# Fitting a minibinder to a winged helix-turn-helix protein

A site that mixes oily and charged groups poses a double problem: a binder must cover the hydrocarbon without stranding polar atoms that give up water. On this winged helix-turn-helix domain-containing protein from Halalkalirubrum salinum, phenylalanines and leucines lay among aspartates, an arginine and exposed backbone. All structures and binding outcomes below were computed, and none was measured.

Target sequence: MASRPRSLADTGARDPDTATQQVFDALADTDSRLILGATETAMTAAEIAEACSIPLSTTYRKIDRLVETPLLEERTRFDADGDHCSEYVASVESLSIEFDTSGAAVELEMNGADSLAGLLGGPAAASAD

Starting binder, 63 residues: SMSIEMLEAMIARLESMLKRVEEYQKKNPDNEENAELVEALIKALKSMIKDFKEMLKKMKKRQ

Here is the predicted structure of the unmutated complex.
């Protein structure tokens, strides 16, 4: 049985163009890009709000939209007492946009946090350190 | 950590992509199947370019 990574077409959206548009809408938003860049490791919403200097209420709203996309993953962490909290981590290794004259197609490749830093500042240049 | 040269290169790549997408839109004004997706991509590209140019301006001021 072949295991296939989730594509935008398989995300449960009504159509693939809607899922792709949600990704572009997130990329158009400065706060959402800051959140994606900050969450190289799993972070709570409070930690994200502090790290990004975004009010907590706004942070929750952006996270709610981001977790509807493949860009951000929510994890539930349980402590020894059975209490739980949500943590969020960017789950995009890279973003590849293919656009041709016959139609728009977006392929989302997972390629690590260096590619998110590259989206904000260039992946090859970021790794030059 | 991002250098001025790296940021300038990224802005140039984004501007090149924006130009290509805008030319496609101009040549295909009746392609309604892609209209919303193309607009969303243009909006994303413009937003990223704007923020990177502001970042570049700050970096040049600090040098």
């Amino acid at each position: 049985m072949a295991s296939r990574p989730r594509s935008l077409a398989d995300t449960g959206a009504r159509d693939p163009d809607t899922a792709t548009q949600q990704v572009f809408d997130a990329l158009a938003d400065t706060d959402s890009r800051l959140i994606l860049g900050a969450t190289e490791t799993a972070m709570t919403a409070a930690e994200i709000a502090e790290a990004c200097s975004i009010p907590l209420s706004t942070t929750y709203r952006k996270i709610d939209r981001l977790v509807e996309t493949p860009l951000l993953e929510e994890r539930t962490r349980f402590d020894a007492d059975g209490d739980h909290c949500s943590e969020y981590v960017a789950s995009v290794e890279s973003l590849s946009i293919e656009f041709d004259t016959s139609g728009a197609a977006v392929e989302l490749e997972m390629n690590g946090a260096d590619s998110l830093a590259g989206l904000l500042g260039g992946p090859a240049a970021a790794s030059a350190d | 950590s991002m250098s001025i040269e790296m940021l300038e290169a990224m802005i140039a790549r984004l501007e090149s992509m924006l130009k290509r997408v805008e030319e496609y839109q101009k040549k295909n004004p009746d392609n309604e199947e892609n209209a919303e997706l193309v607009e969303a991509l243009i909006k994303a590209l413009k937003s990223m370019i704007k923020d990177f140019k502001e970042m570049l301006k700050k970096m040049k001021k600090r040098q």

The binder's second helix made most of the contacts. Its Leu37, Ala40, Leu41 and Ala44 gathered around target Phe24, while its Ser47 and Asp51 bonded to target Arg33. On the first helix, Tyr24 rested against target Phe99. Each mutant was built from and compared with the best binder so far, called the reference.

## M2I/L37A/A44N

With M2I/L37A/A44N, the binder was predicted to bind far less avidly, and no reliable binding pose emerged. Met2 had touched target Gly121, Leu37 had covered target Thr20, Gln21, Phe24 and Ala104, and Ala44 had nestled against target Phe24, Leu27 and Ala28. Removing hydrocarbon while adding an amide to this oily patch was plausibly costly, although the mutations were not separated.

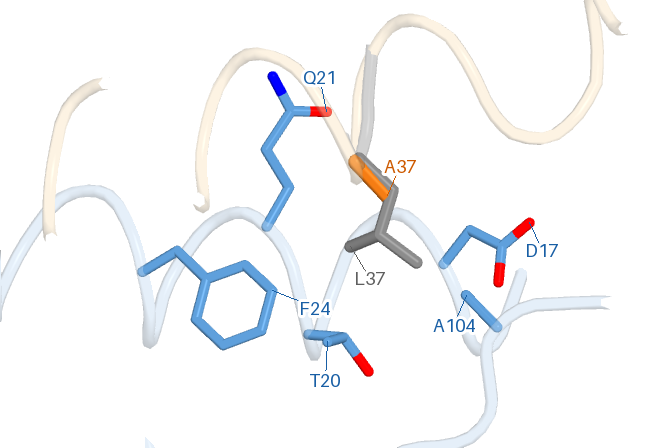
L37A, laid onto the reference pose near target Thr20, Gln21 and Phe24, with the old side chain gray, the new one orange and target residues blue. Here and below, any dashes link polar atoms that lie close in one sampled model; the text goes by what most predictions agree on, which may be fewer bonds.

## R13H/V38A/S47R

The R13H/V38A/S47R mutant fell far short of the reference in predicted binding and had no convincing pose. Neither Arg13 nor Val38 had made steady target contact, but Ser47 had hydrogen-bonded to target Arg33 and the backbone of target Ala28. A bulky positive group beside that arginine was the likeliest, though unproven, cause.

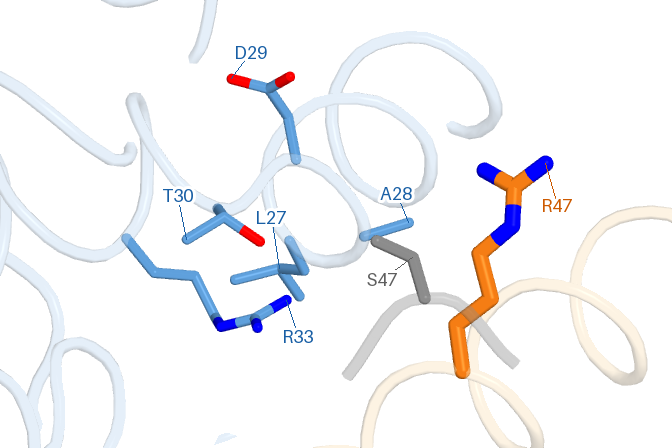
S47R near target Ala28, Thr30 and Arg33.

## A44F

A44F was likely a setback for binding. The new ring still met target Phe24 and Leu27, but the contact with target Ala28 disappeared and the binder shifted. The space apparently suited a methyl group better than a ring, however hydrophobic.

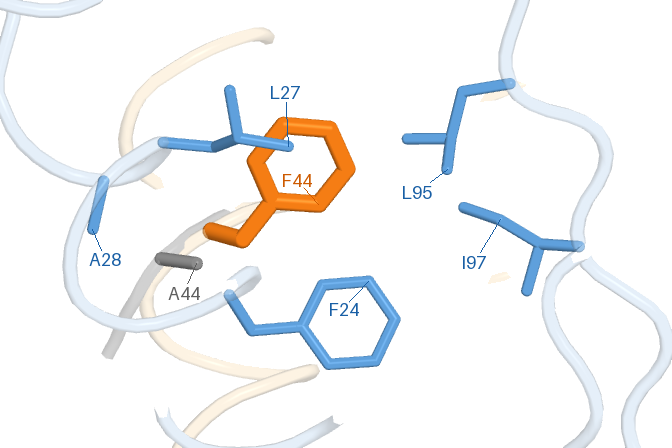
A44F among target Phe24, Leu27 and Ala28.

## S47N

The computed effect of S47N on affinity was detrimental. Asparagine kept serine's packing and backbone hydrogen bond at target Ala28 but lost the bond to target Arg33. The pose moved, and binder Asn34 gained a bond to the backbone of target Gly103. The short hydroxyl seemed better able to serve both original partners.

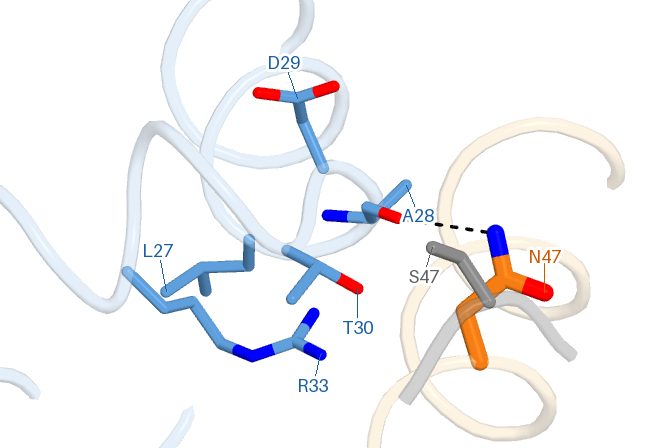
S47N beside target Ala28 and Arg33.

## E33D/K43A/D51F

With E33D/K43A/D51F, predicted binding weakened greatly, and the binder could not be placed with confidence. Glu33 and Lys43 had only grazed target Asp17 and Ala28, respectively. Asp51, however, had hydrogen-bonded to target Thr30 and formed a salt bridge with target Arg33. Phenylalanine could do neither, making D51F the leading suspect.

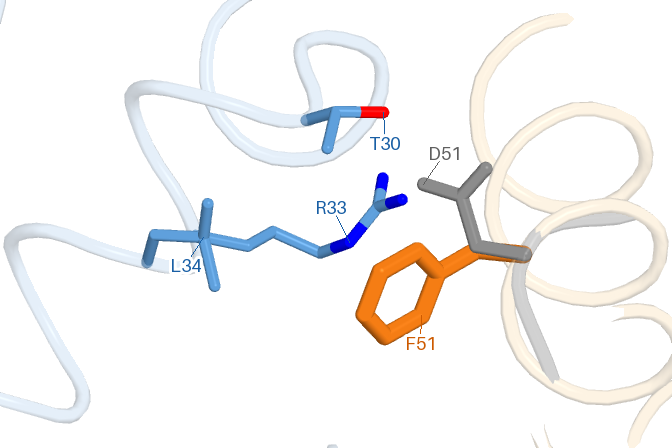
D51F, laid onto the reference pose beside target Thr30 and Arg33.

## Y24L

The Y24L mutant outperformed the reference in predicted binding. Leucine retained tyrosine's contact with target Phe99 and added one with target Asp100, while binder Met55 reached target Gly122. A smaller, branched side chain may have fitted this strand and loop more closely. This mutant became the reference.

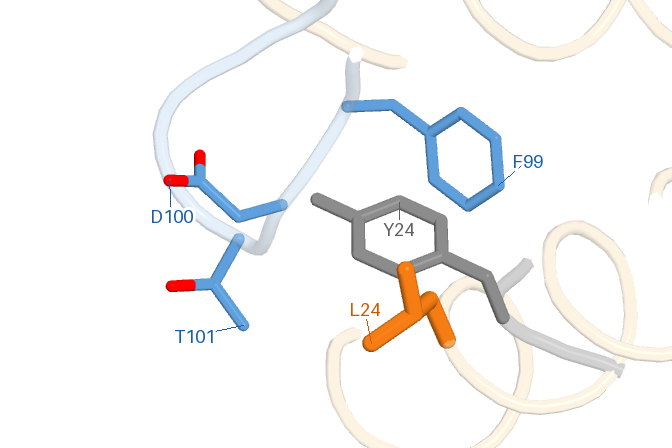
Y24L against target Phe99, Asp100 and Thr101.

## V21L/L37Q/M55S

V21L/L37Q/M55S probably set binding back. Residue 21 moved from target Phe99 to Val106, residue 55 lost target Gly122, and binder Leu24 lost target Asp100. Gln37 hydrogen-bonded to target Asp17 but abandoned leucine's packing on target Thr20, Gln21 and Phe24. The new bond apparently could not repay these combined losses.

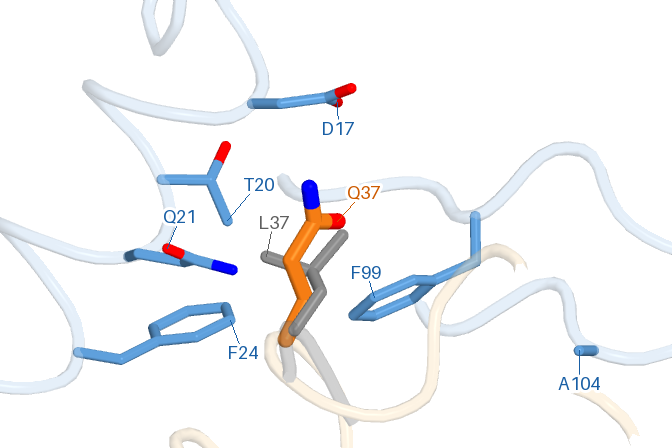
L37Q near target Asp17, Thr20, Gln21 and Phe24.

## E36K

No effect on affinity was expected from E36K. Glutamate and lysine both merely brushed target Gln21, suggesting that charge mattered little at this edge. The mutation was not kept.

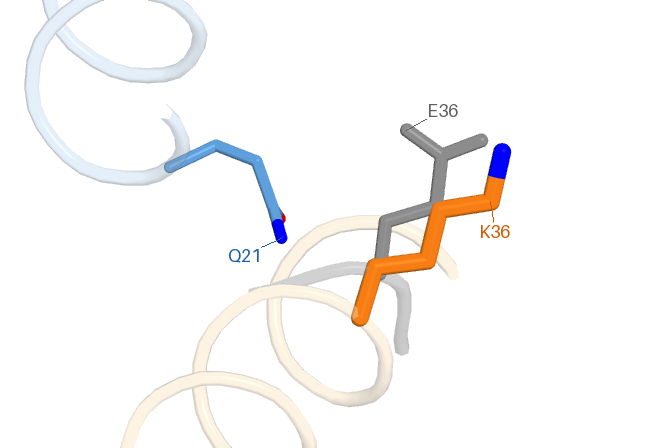
E36K near target Gln21.

## R20M/L24F

With R20M/L24F, the binder was expected to bind less avidly. Residue 20 lost its faint contact with target Phe99, while residue 24 kept Phe99 but exchanged target Asp100 for Thr101. The pose shifted, bringing binder Arg13 and Met17 to target Glu109 and Leu108. The result agreed with a preference for leucine over rings at position 24, though R20M might have contributed.

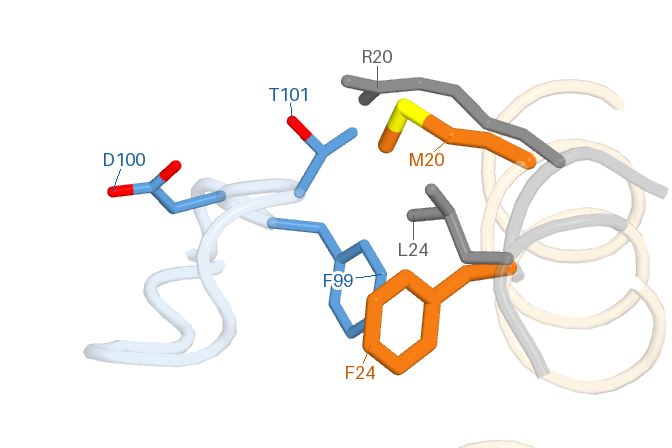
L24F and R20M near target Phe99, Asp100 and Thr101.

## A40L/S47T

The A40L/S47T mutant underperformed the reference in predicted binding. Leu40 added target Gln21 to alanine's contact with target Phe24, but Thr47 lost serine's hydrogen bonds to target Ala28 and Arg33. The binder moved, its Leu24 and Met55 losing target Asp100 and Gly122. Either enlargement could have displaced the helix.

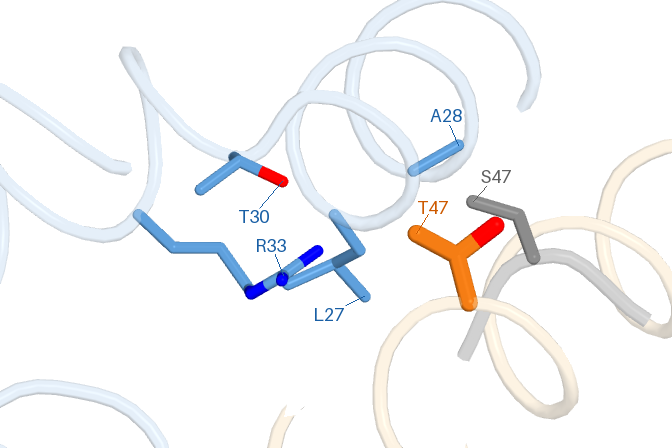
S47T near target Ala28, Thr30 and Arg33.

## N34G/K43E

N34G/K43E was a likely step backward for binding. Glycine lost asparagine's hydrogen bond to the backbone of target Ser102, while residue 43 still only skimmed target Ala28. In the shifted pose, binder Met17 gained target Leu108 and binder Leu24 lost target Asp100. Glycine may have loosened both the helix and its hold on the loop, but its effect was not isolated.

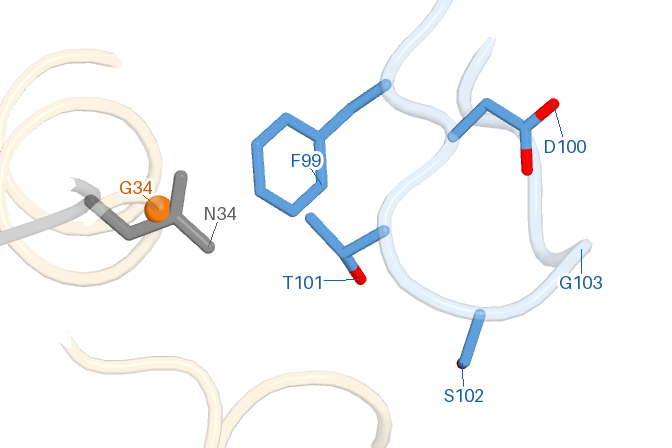
N34G near target Thr101, Ser102 and Gly103.

## V21A/F52V

The predicted effect of V21A/F52V on affinity was unfavorable. Ala21 still met target Phe99, but Val52 gave up phenylalanine's packing on target Leu120 and scarcely reached Leu119. Binder Leu14 and Met48 gained target Leu119, and binder Leu24 traded target Asp100 for Gly103. Losing the large hydrophobic group at position 52 seemed the more probable cause.

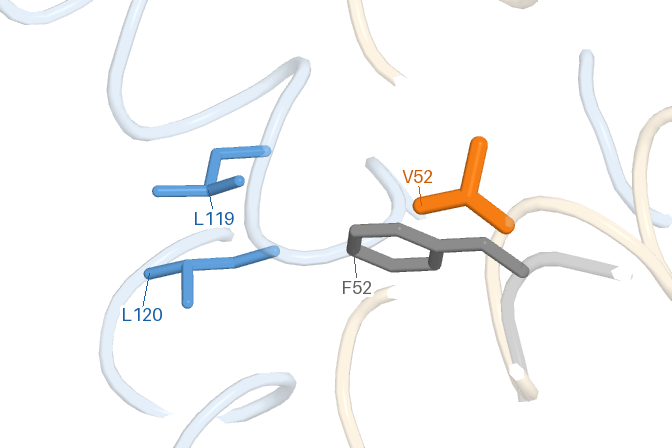
F52V near target Leu119 and Leu120.

## E33R

With E33R, the binder was predicted to bind much as before. Glutamate had made no steady target contact in this reference, and arginine only grazed target Asp17, forming no salt bridge. The reference was unchanged.

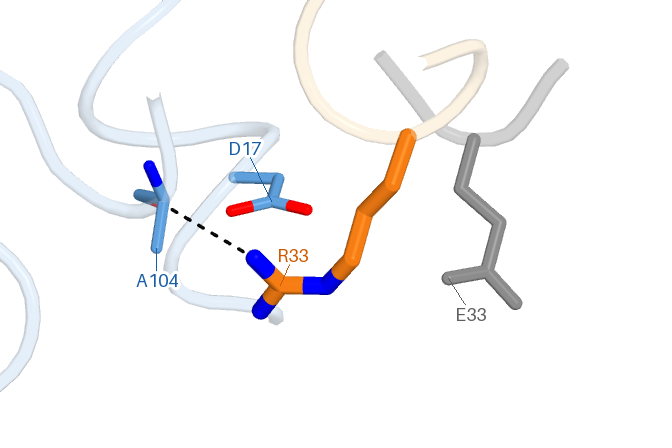
E33R near target Asp17 and Ala104.

## L41G

The L41G mutant roughly matched the reference in predicted binding and was not adopted. Leucine had packed against target Phe24, Ile97 and Phe99, whereas glycine hardly reached Phe24. Binder Met2 and Lys43 gained target Gly118 and Ala28, while Met55 lost target Gly122. These small changes did not readily explain why so much packing was dispensable.

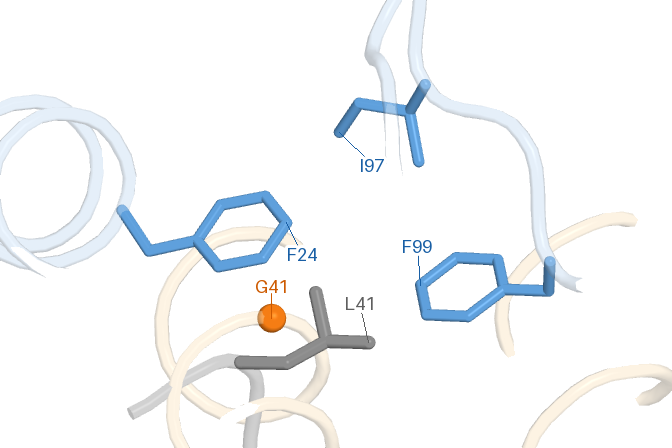
L41G near target Phe24, Ile97 and Phe99.

## V21Y/E36N/L37W

V21Y/E36N/L37W was likely a severe setback for binding. Residues 21 and 36 kept their respective target partners, Phe99 and Gln21, and Trp37 added target Asp17 and Phe99 to leucine's contacts. Binder Ala40 gained target Gln21, while binder Leu24 lost target Asp100. The contacts did not explain so large a decline, though the new rings may have crowded Phe99.

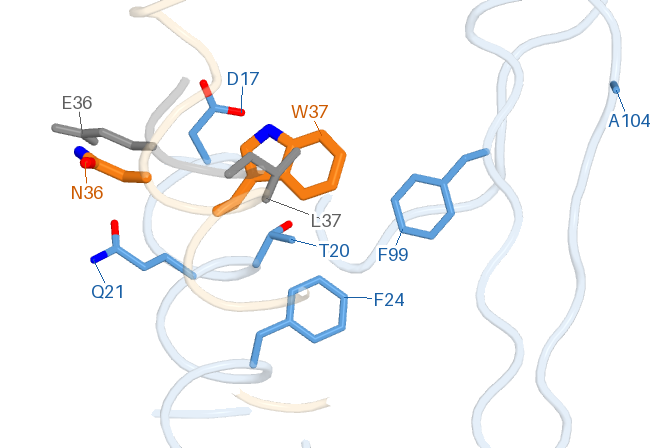
L37W and E36N near target Asp17, Gln21, Phe24 and Phe99.

## N28L/D51N/F52L

The computed effect of N28L/D51N/F52L on affinity was strongly detrimental, with no dependable pose. Asn28, in a binder loop, had touched target Thr101, and Phe52 had covered target Leu120. Neutral Asn51 could not reproduce aspartate's salt bridge to target Arg33. That loss echoed D51F, although both substitutions came with other mutations.

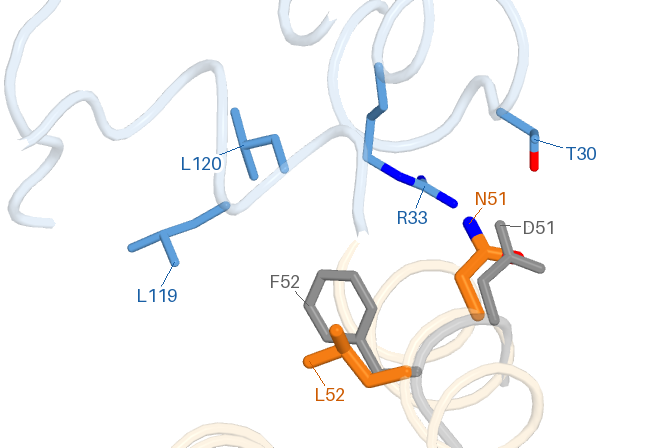
D51N and F52L, laid onto the reference pose near target Thr30, Arg33, Leu119 and Leu120.

## V21A/V38Y

With V21A/V38Y, the binder was predicted to bind more avidly. Ala21 stayed on target Phe99. Whereas Val38 had made no steady target contact, Tyr38 packed against Phe99 and hydrogen-bonded to the backbone of target Asp100. Binder Arg20 gained a bond to the Phe99 backbone and binder Lys43 packed on target Ala28, though Met55 lost target Gly122. Tyrosine's ring and hydroxyl suited this mixed surface, and alanine may have made room for them. Both mutations entered the reference.

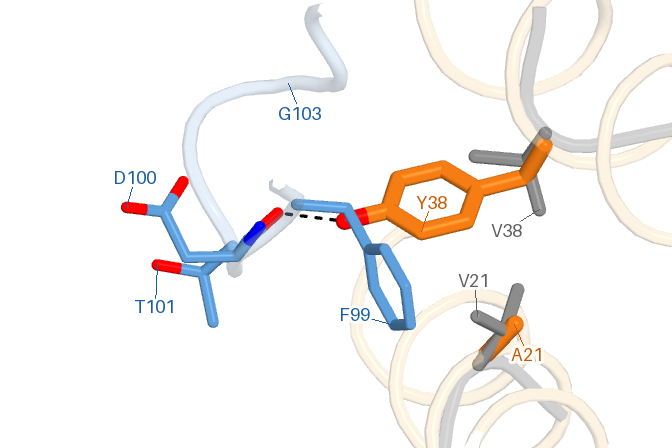
V38Y and V21A around target Phe99, Asp100 and Gly103.

## E33R/N34L/L41G

The E33R/N34L/L41G mutant surpassed the reference in predicted binding and replaced it. In that reference, Glu33 had sat near the like charge of target Asp17. Arg33 instead formed a salt bridge with Asp17 and hydrogen-bonded to the backbone of target Ser102. Leu34 packed on Ser102, which asparagine had only brushed. Gly41 surrendered leucine's packing on target Phe24, Ile97 and Phe99, while binder Leu45 gained Phe99 and Met17 lost it. E33R and L41G had each appeared neutral in the earlier reference, so the gain may have depended on N34L, the combination or the changed surroundings.

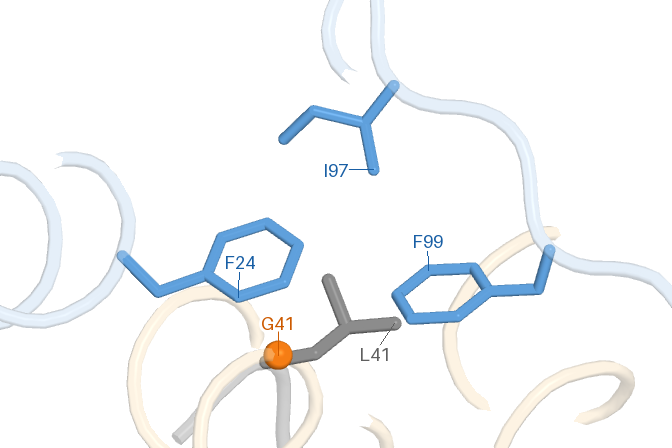
L41G beside target Phe24, Ile97 and Phe99.

## What the target wanted from a binder

The best design carried V21A/Y24L/E33R/N34L/V38Y/L41G. It had a confidently modelled interface and was predicted to bind far better than the starting binder.

Its sequence: SMSIEMLEAMIARLESMLKRAEELQKKNPDNERLAELYEAGIKALKSMIKDFKEMLKKMKKRQ

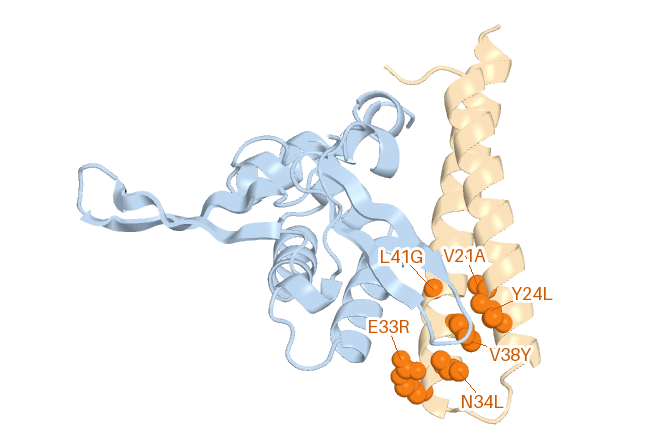
The final complex, with the target pale blue, the binder pale orange and side chains that differ from the start shown as orange spheres.

Along the target's helical face, the predictions favored small residues at the closest approach: binder Ala40 and Ala44 against target Phe24, and binder Ser47 bridging target Ala28 and Arg33. Binder position 37 appeared to suit a medium-sized hydrophobe such as leucine, although its replacements were tested only in combination.

Around target Phe99, they favored Leu24 together with a small Ala21 and a Tyr38 able to reach the backbone, while Leu41 was dispensable. Near target Leu119 and Leu120, the large hydrophobic Phe52 seemed worth keeping. Complementary charges flanked the interface, with binder Asp51 facing target Arg33 and, given suitable neighbors, binder Arg33 facing target Asp17.

The predictions argued against bulk at binder positions 44 and 47 and, less directly, against neutralizing position 51 or placing large rings at 21 and 37 together. Added contacts did not reliably improve predicted binding, and side chains that fitted the space and satisfied nearby polar groups generally fared better.